# Side-chain edits in a minibinder against a DUF501 protein

The starting design was a 79-residue helical minibinder, modelled against a DUF501 domain-containing protein from Thermotogaceae.

Target sequence: MEGVLFEDVLIIERQIGRKPLGVRRVVLRCEHNFPVVIENECEIDGKPFPTLFWLVCPKLCREISRLEQLGWISRFEKIINEDPDFERAYIDAHLQVRELRDKVVRNEGARQILSRLGTGGIRNLRTVKCLHLHVADRLAGVKNPVGEMVLQMIDRPFCEGDRILCRELRA

Starting binder: QSGYSEESIRKVQNVLKKHGAGPDMQVIGDFIASLDDDADEYLESFFEFVEETGVEVTKKNLVKRLLQFLDWIDEKEAQ

Co-folded model of the target and the binder:
Amino acid sequence: MEGVLFEDVLIIERQIGRKPLGVRRVVLRCEHNFPVVIENECEIDGKPFPTLFWLVCPKLCREISRLEQLGWISRFEKIINEDPDFERAYIDAHLQVRELRDKVVRNEGARQILSRLGTGGIRNLRTVKCLHLHVADRLAGVKNPVGEMVLQMIDRPFCEGDRILCRELRA
Amino acid sequence: QSGYSEESIRKVQNVLKKHGAGPDMQVIGDFIASLDDDADEYLESFFEFVEETGVEVTKKNLVKRLLQFLDWIDEKEAQ
């Protein structure tokens, strides 16, 4: 019953370059009214899929990929390992997503698998996997310290002026 | 792309090819690739689990085998 527009699904498919798994809703839109973060189904035919929030904005994804190329995944893992307050906030962020995800999963076997995983399927909660994951969580309202710091590091996270990347996806 | 990179996907596909994996194991590979940066190493561990236990893996029993695998890897890590 949760509504997502057919047009949104088509745009999201083009934003990510593949058919989306199952879009429950668009969580956040940019000022040009294109999806930025979506909430996904976490169970398809009883099978678990651990990523609740997915980042779909191509501009933001590119900015984040640049930070990954500069080695920021490893740098955040070092911070987690060395700063107990940061580590606690990061683990709490994983647990917040686990709780949200538990509410949308019905199959008991899938629930048991997902209850052993953090956000995005991360098993070792001291690892980061990718920065896109944490930014999507933060934009969805999860108190993710990695996502928050990444967003602070990006000067212009969204399209401005004449170049609105997603306009070409409607054609 | 959020989730996993083309390099991570390629590494997982190489592991699947190495072990001669059929369609049911492709589903396992896709799931594992979505979980961790070390997806190829995780998938190698899954094949080790299958070899050690002798279990059959199918699309129908995927969830059961994943639960068993997680228990198995937790036990290995505790030793």

The binder's second helix lay against target loops, with Phe31 on the target's Pro48 and Leu35 on its Pro50 and Gly121. The fourth helix set Val63, Leu66 and Leu67 around Ile113, on a target helix. Farther along, the binder's Asp71, Asp74 and Glu77 formed salt bridges with the target's Arg116 and Arg123, and Tyr42 reached from the binder's third helix to hydrogen-bond with that second arginine.

All structures and effects on binding here were computed by a structure prediction model, not measured. Each variant was made from the best design so far, the incumbent, and compared with it.

1. The first edit changed aspartate 71 to leucine, removing a fourth-helix salt bridge to the target's Arg116. The variant came out far behind in the prediction. The model could not place it reliably, which suggests that the charge pair helped anchor the helix.

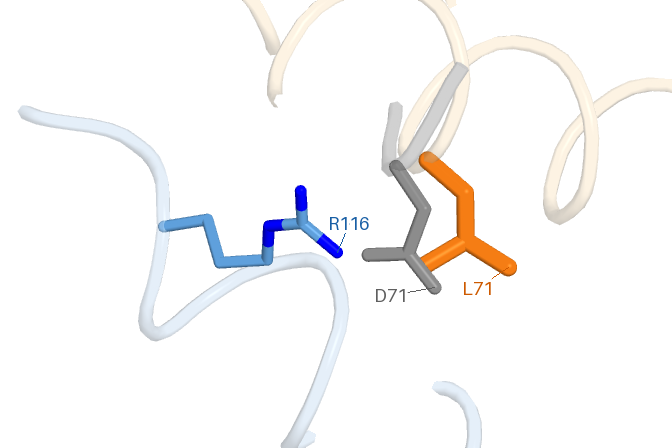
Aspartate 71 (gray) to leucine (orange) beside the target's Arg116 (blue), with the variant laid onto the earlier pose. Throughout, dashed lines are the polar contacts of just the one model drawn; the discussion ignores those that don't recur across predictions.

2. In the second helix, leucine 35 to lysine replaced a side chain resting on the target's Pro50 and Gly121. This fell far behind in the prediction, with no dependable binding arrangement. Burying a charge against that nonpolar loop surface was probably costly.

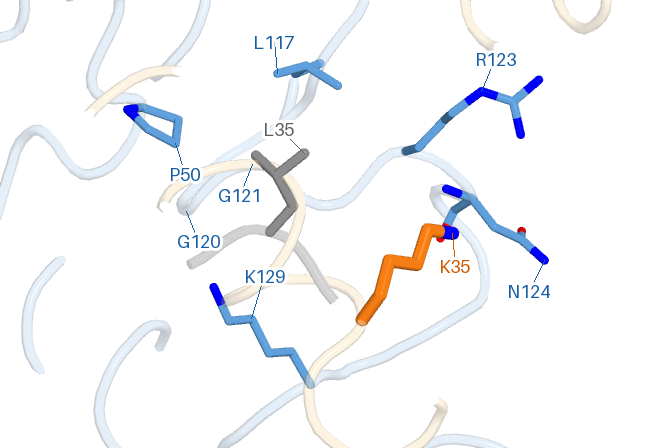
Leucine 35 to lysine, overlaid on the earlier pose near the target's Pro50, Leu117 and Gly121.

3. Leucine 66 to lysine altered a fourth-helix contact with the target's Ile113. The prediction put it far behind and left its position on the target uncertain. Isoleucine offers nothing to pair with a charged amine, a likely source of the penalty.

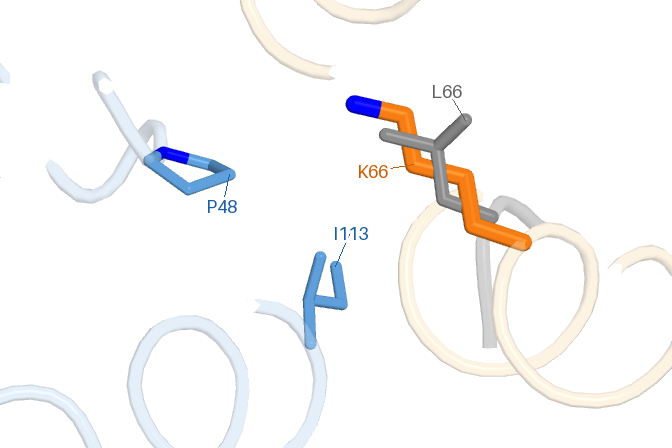
Leucine 66 to lysine, with the target's Pro48 and Ile113.

4. The same contact with the target's Ile113 was edited again, this time leucine 66 to phenylalanine. The variant came out ahead in the prediction and became the incumbent. The ring met the same isoleucine, perhaps covering it more fully while preserving the hydrophobic character that lysine had disrupted.

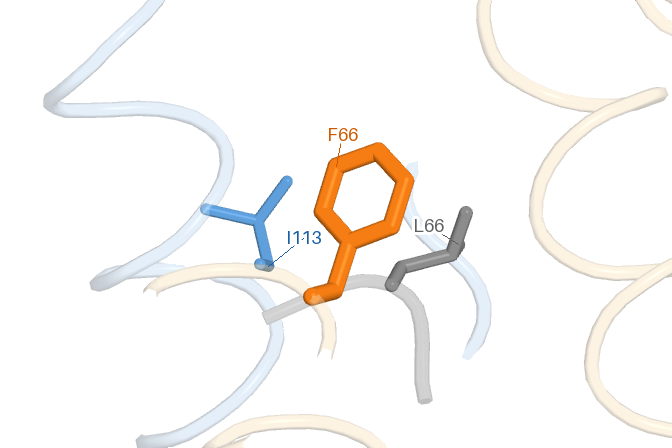
Leucine 66 to phenylalanine beside the target's Ile113.

5. In the loop after the second helix, aspartate 36 to alanine removed the incumbent's salt bridge to the target's Lys129. The two designs were about level in the prediction, so the edit was not kept. Alanine made no lasting contact, but the binder's Asp38 picked up the lysine, possibly offsetting the loss.

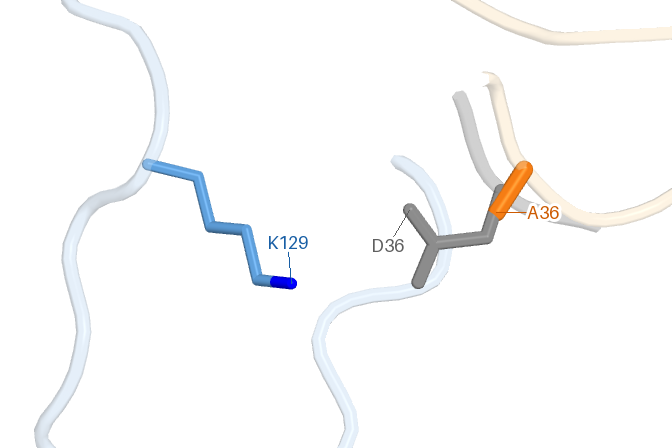
Aspartate 36 to alanine, with the target's Lys129.

6. Leucine 67 to phenylalanine enlarged a fourth-helix residue lying against the target's Gln112 and Ile113. It finished far behind in the prediction, and no trustworthy pose emerged. Although a ring had suited the neighboring position, it may have been too bulky or rigid here.

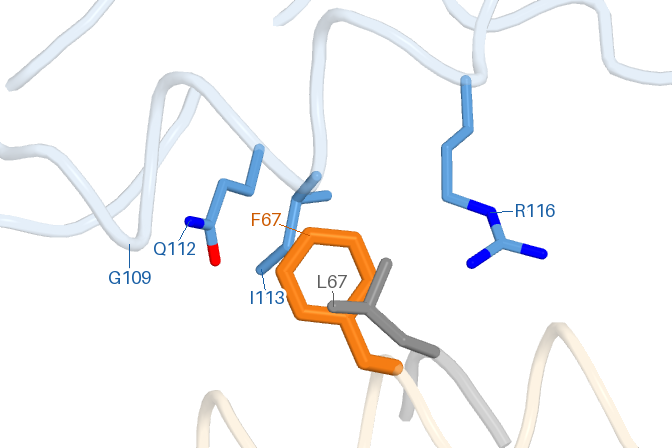
Leucine 67 to phenylalanine among the target's Gly109, Gln112, Ile113 and Arg116.

7. Isoleucine 73 to leucine reshaped a fourth-helix side chain touching the target's Arg123. This came out ahead in the prediction and was carried forward with Phe66. Leucine touched the same arginine, so the contacts alone did not explain the gain, though its greater preference for helices may have helped.

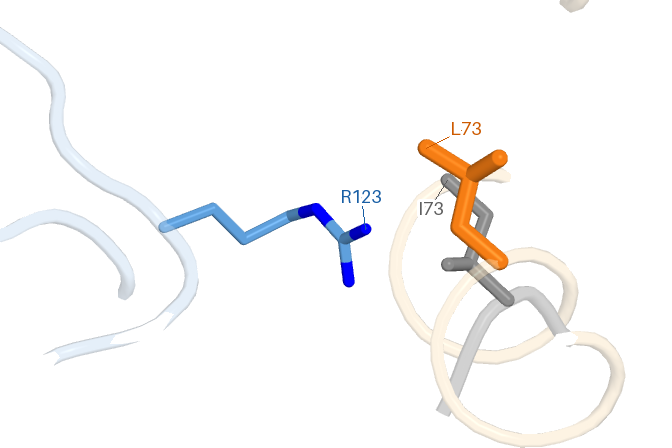
Isoleucine 73 to leucine next to the target's Arg123.

8. Near the end of that helix, glutamate 77 to glycine took away a salt bridge to the target's Arg123. The variant trailed the incumbent in the prediction. Glycine had no consistent contact with the target, and its flexibility may also have frayed the helix.

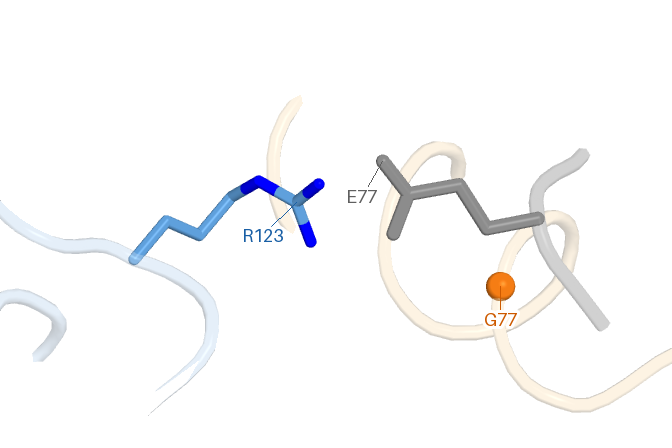
Glutamate 77 to glycine, with the target's Arg123.

9. Valine 63 to lysine changed a residue early in the fourth helix that sat against the target's Gly109 and Ile113. In the prediction, it came out behind. Lysine kept both contacts and added a hydrogen bond to the target's Asn107, which apparently did not repay the cost of bringing a charge to a nonpolar patch.

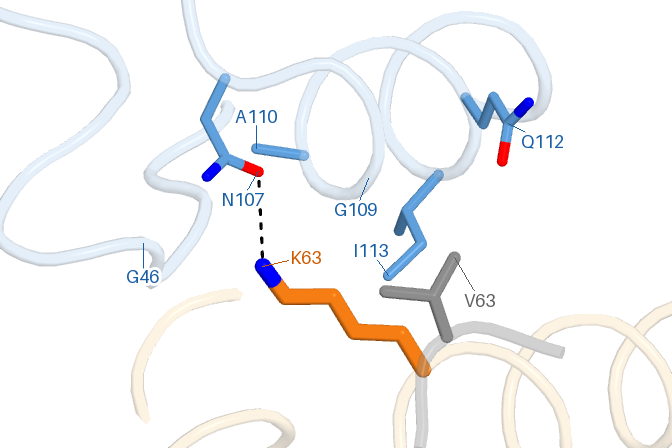
Valine 63 to lysine near the target's Asn107, Gly109 and Ile113.

10. Aspartate 36 to phenylalanine replaced the loop residue paired with the target's Lys129. The variant came out far ahead in the prediction and took over as the incumbent. The ring lay against the target's Arg123, while the binder's Leu35 gained contacts with the target's Ile113 and Leu117. Some contacts disappeared, including the bridge from the binder's Asp74 to the target's Arg116. Because alanine had made little difference here, the benefit probably came from the ring and the accompanying repacking rather than from losing the charge.

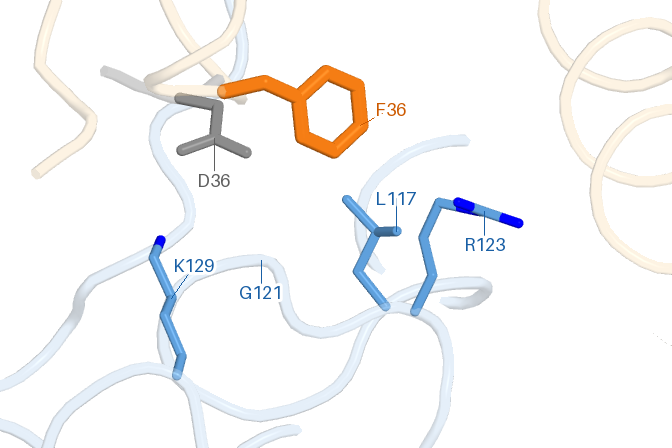
Aspartate 36 to phenylalanine among the target's Leu117, Gly121, Arg123 and Lys129.

11. Serine 34 to glycine trimmed a second-helix residue that hydrogen-bonded to the backbone of the target's Pro48 and touched its Phe49. The prediction was essentially a tie, and the incumbent stayed. Glycine only grazed that loop, but the binder's Asp30 gained a salt bridge to the target's Lys47, which may have compensated.

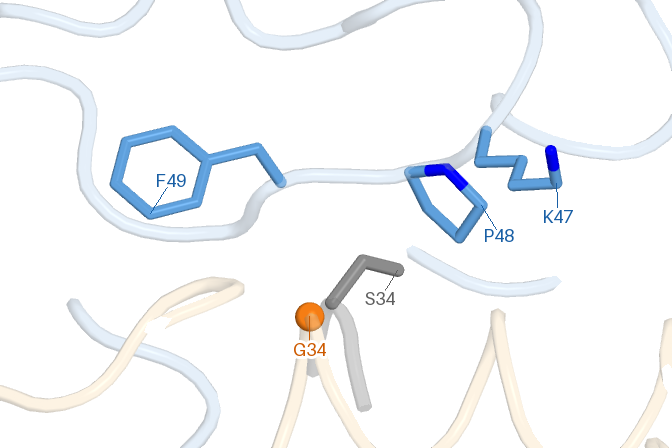
Serine 34 to glycine beside the target's Lys47, Pro48 and Phe49.

12. Leucine 35 to glycine removed a side chain that by now spanned the target's Pro48, Pro50, Ile113 and Leu117. It landed far behind in the prediction. Glycine scarcely reached the target, and the binder's Phe36 shifted from the target's Arg123 to its Pro50 and Leu117. Together with the lysine variant, this suggested that position 35 needed nonpolar bulk.

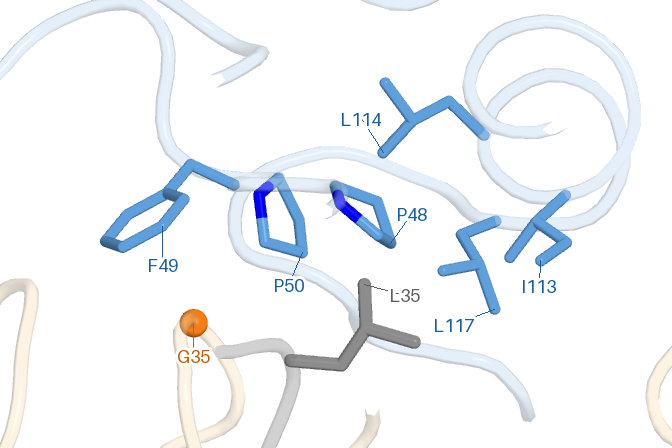
Leucine 35 to glycine, with the target's Pro48, Pro50, Ile113 and Leu117.

13. Leucine 73 to lysine put a positive charge where the binder leaned on the target's Arg123. The variant ran about even in the prediction and was not adopted. Lysine still lay against the arginine despite their like charges, perhaps because its carbon chain could stand in for leucine while its tip stayed in water.

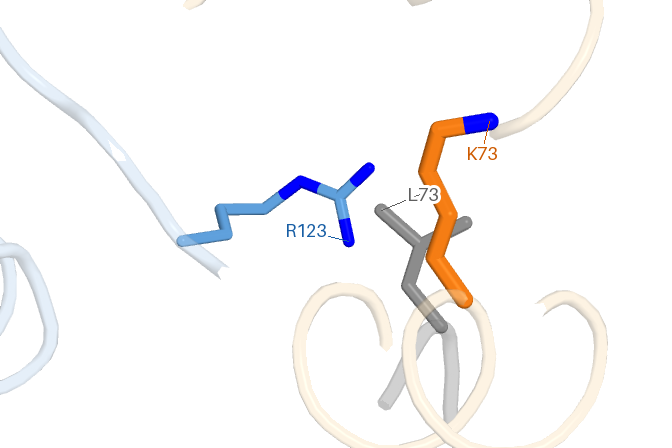
Leucine 73 to lysine beside the target's Arg123.

14. Aspartate 74 to glutamate lengthened a fourth-helix acid paired with the target's Arg123. The prediction showed no real change, so aspartate remained. Glutamate bridged to the target's Arg116 instead, apparently trading one charge pair for another of similar worth.

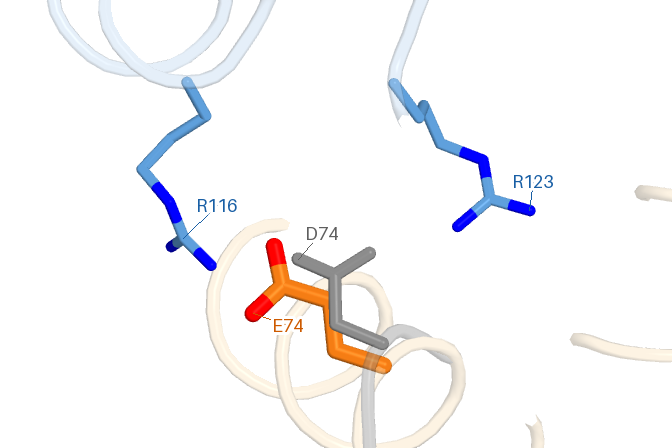
Aspartate 74 to glutamate, with the target's Arg116 and Arg123.

15. In the binder's opening loop, tyrosine 4 to aspartate removed a ring resting on the target's Lys47 and Phe49. This came out roughly level in the prediction and was set aside. Aspartate merely brushed the target's Arg18. Either the ring mattered little, or new contacts made up for it, such as a bridge from the binder's Asp37 to the target's Lys129.

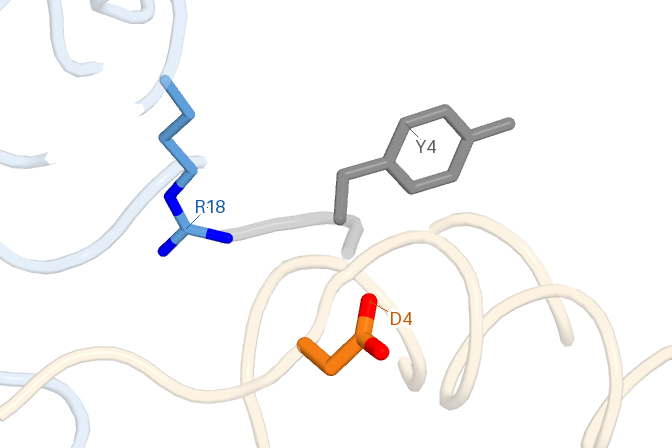
Tyrosine 4 to aspartate near the target's Arg18, with the old binder laid onto the new pose.

16. Leucine 67 to glutamine introduced a polar group where leucine nestled against the target's Gln112, Ile113 and Arg116. The prediction placed it behind the incumbent. A backbone hydrogen bond to the arginine survived, but the side-chain packing was gone, the likely reason for the decline.

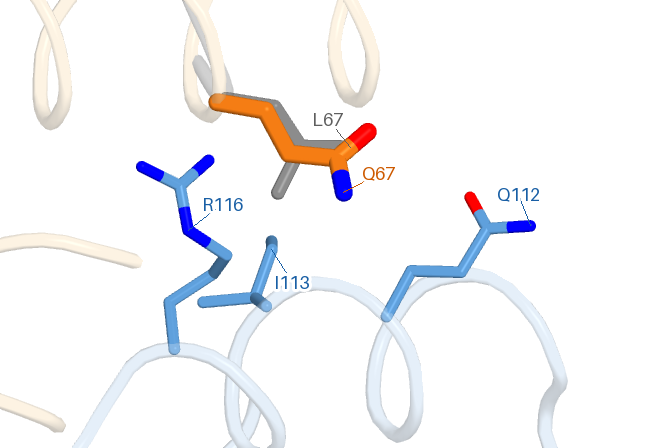
Leucine 67 to glutamine, with the target's Gln112, Ile113 and Arg116.

17. Tyrosine 42 to tryptophan swapped the third-helix ring that both touched and hydrogen-bonded to the target's Arg123. This variant came out behind in the prediction. Tryptophan stayed against the arginine without the hydrogen bond, and the binder's Phe36 lost its contact there. Tyrosine's hydroxyl and smaller ring probably fitted this site better.

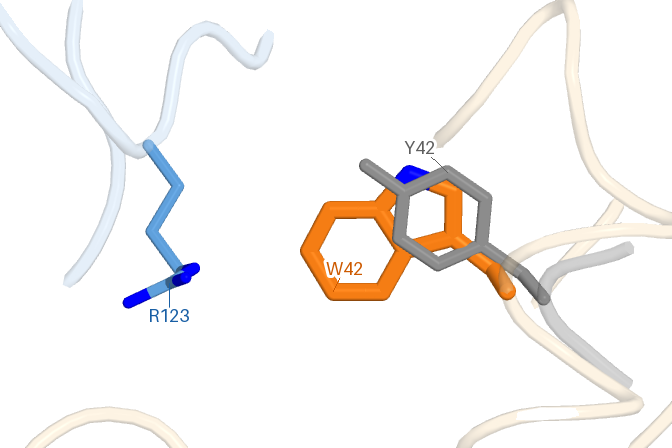
Tyrosine 42 to tryptophan beside the target's Arg123.

18. Leucine 67 to glutamate placed an acid at the contact with the target's Gln112, Ile113 and Arg116. It ended up behind in the prediction. Glutamate only skimmed the glutamine and arginine and formed no salt bridge. Given the phenylalanine and glutamine results, this position seemed to depend on both leucine's shape and its nonpolar surface.

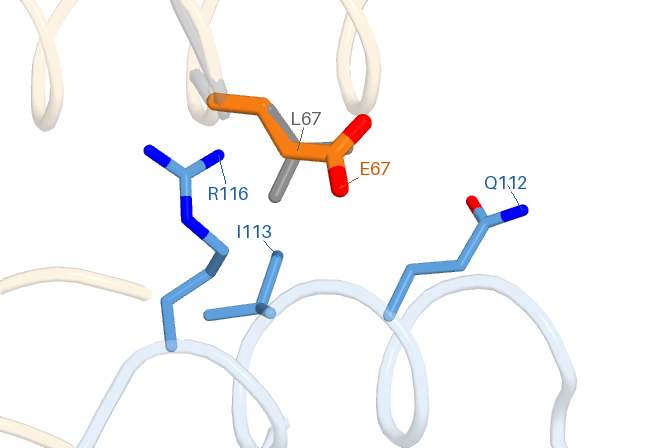
Leucine 67 to glutamate near the target's Gln112, Ile113 and Arg116.

The best design overall was variant 10, which combined leucine 66 to phenylalanine, isoleucine 73 to leucine and aspartate 36 to phenylalanine. It came out far ahead of the start in the prediction, with a confidently modelled interface.

Final binder: QSGYSEESIRKVQNVLKKHGAGPDMQVIGDFIASLFDDADEYLESFFEFVEETGVEVTKKNLVKRFLQFLDWLDEKEAQ

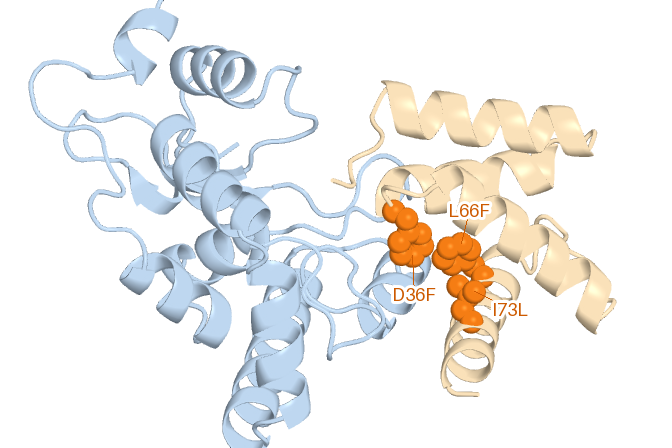
The final complex, with the target in pale blue, the binder in pale orange and the side chains that differ from the start as orange spheres.

Against this target, the predictions favored a hydrophobic center covering its Pro48, Pro50, Ile113 and Leu117. On the binder, that meant leucine at 35 and 67, phenylalanine at 66 and valine nearby at 63. Around the target's Arg123, they favored the binder's aromatic Phe36, hydrogen-bonding Tyr42 and acidic Glu77, with leucine preferred to isoleucine at 73. The binder's Asp71 supplied the matching charge for the target's Arg116.

Binder positions 4 and 34 were more forgiving, 73 tolerated lysine, and either acid served at 74. The edits to avoid, by these predictions, were charged or polar groups in the hydrophobic center, loss of the side chain at 35, bulkier residues at 42 or 67, and removal of the acids at 71 or 77.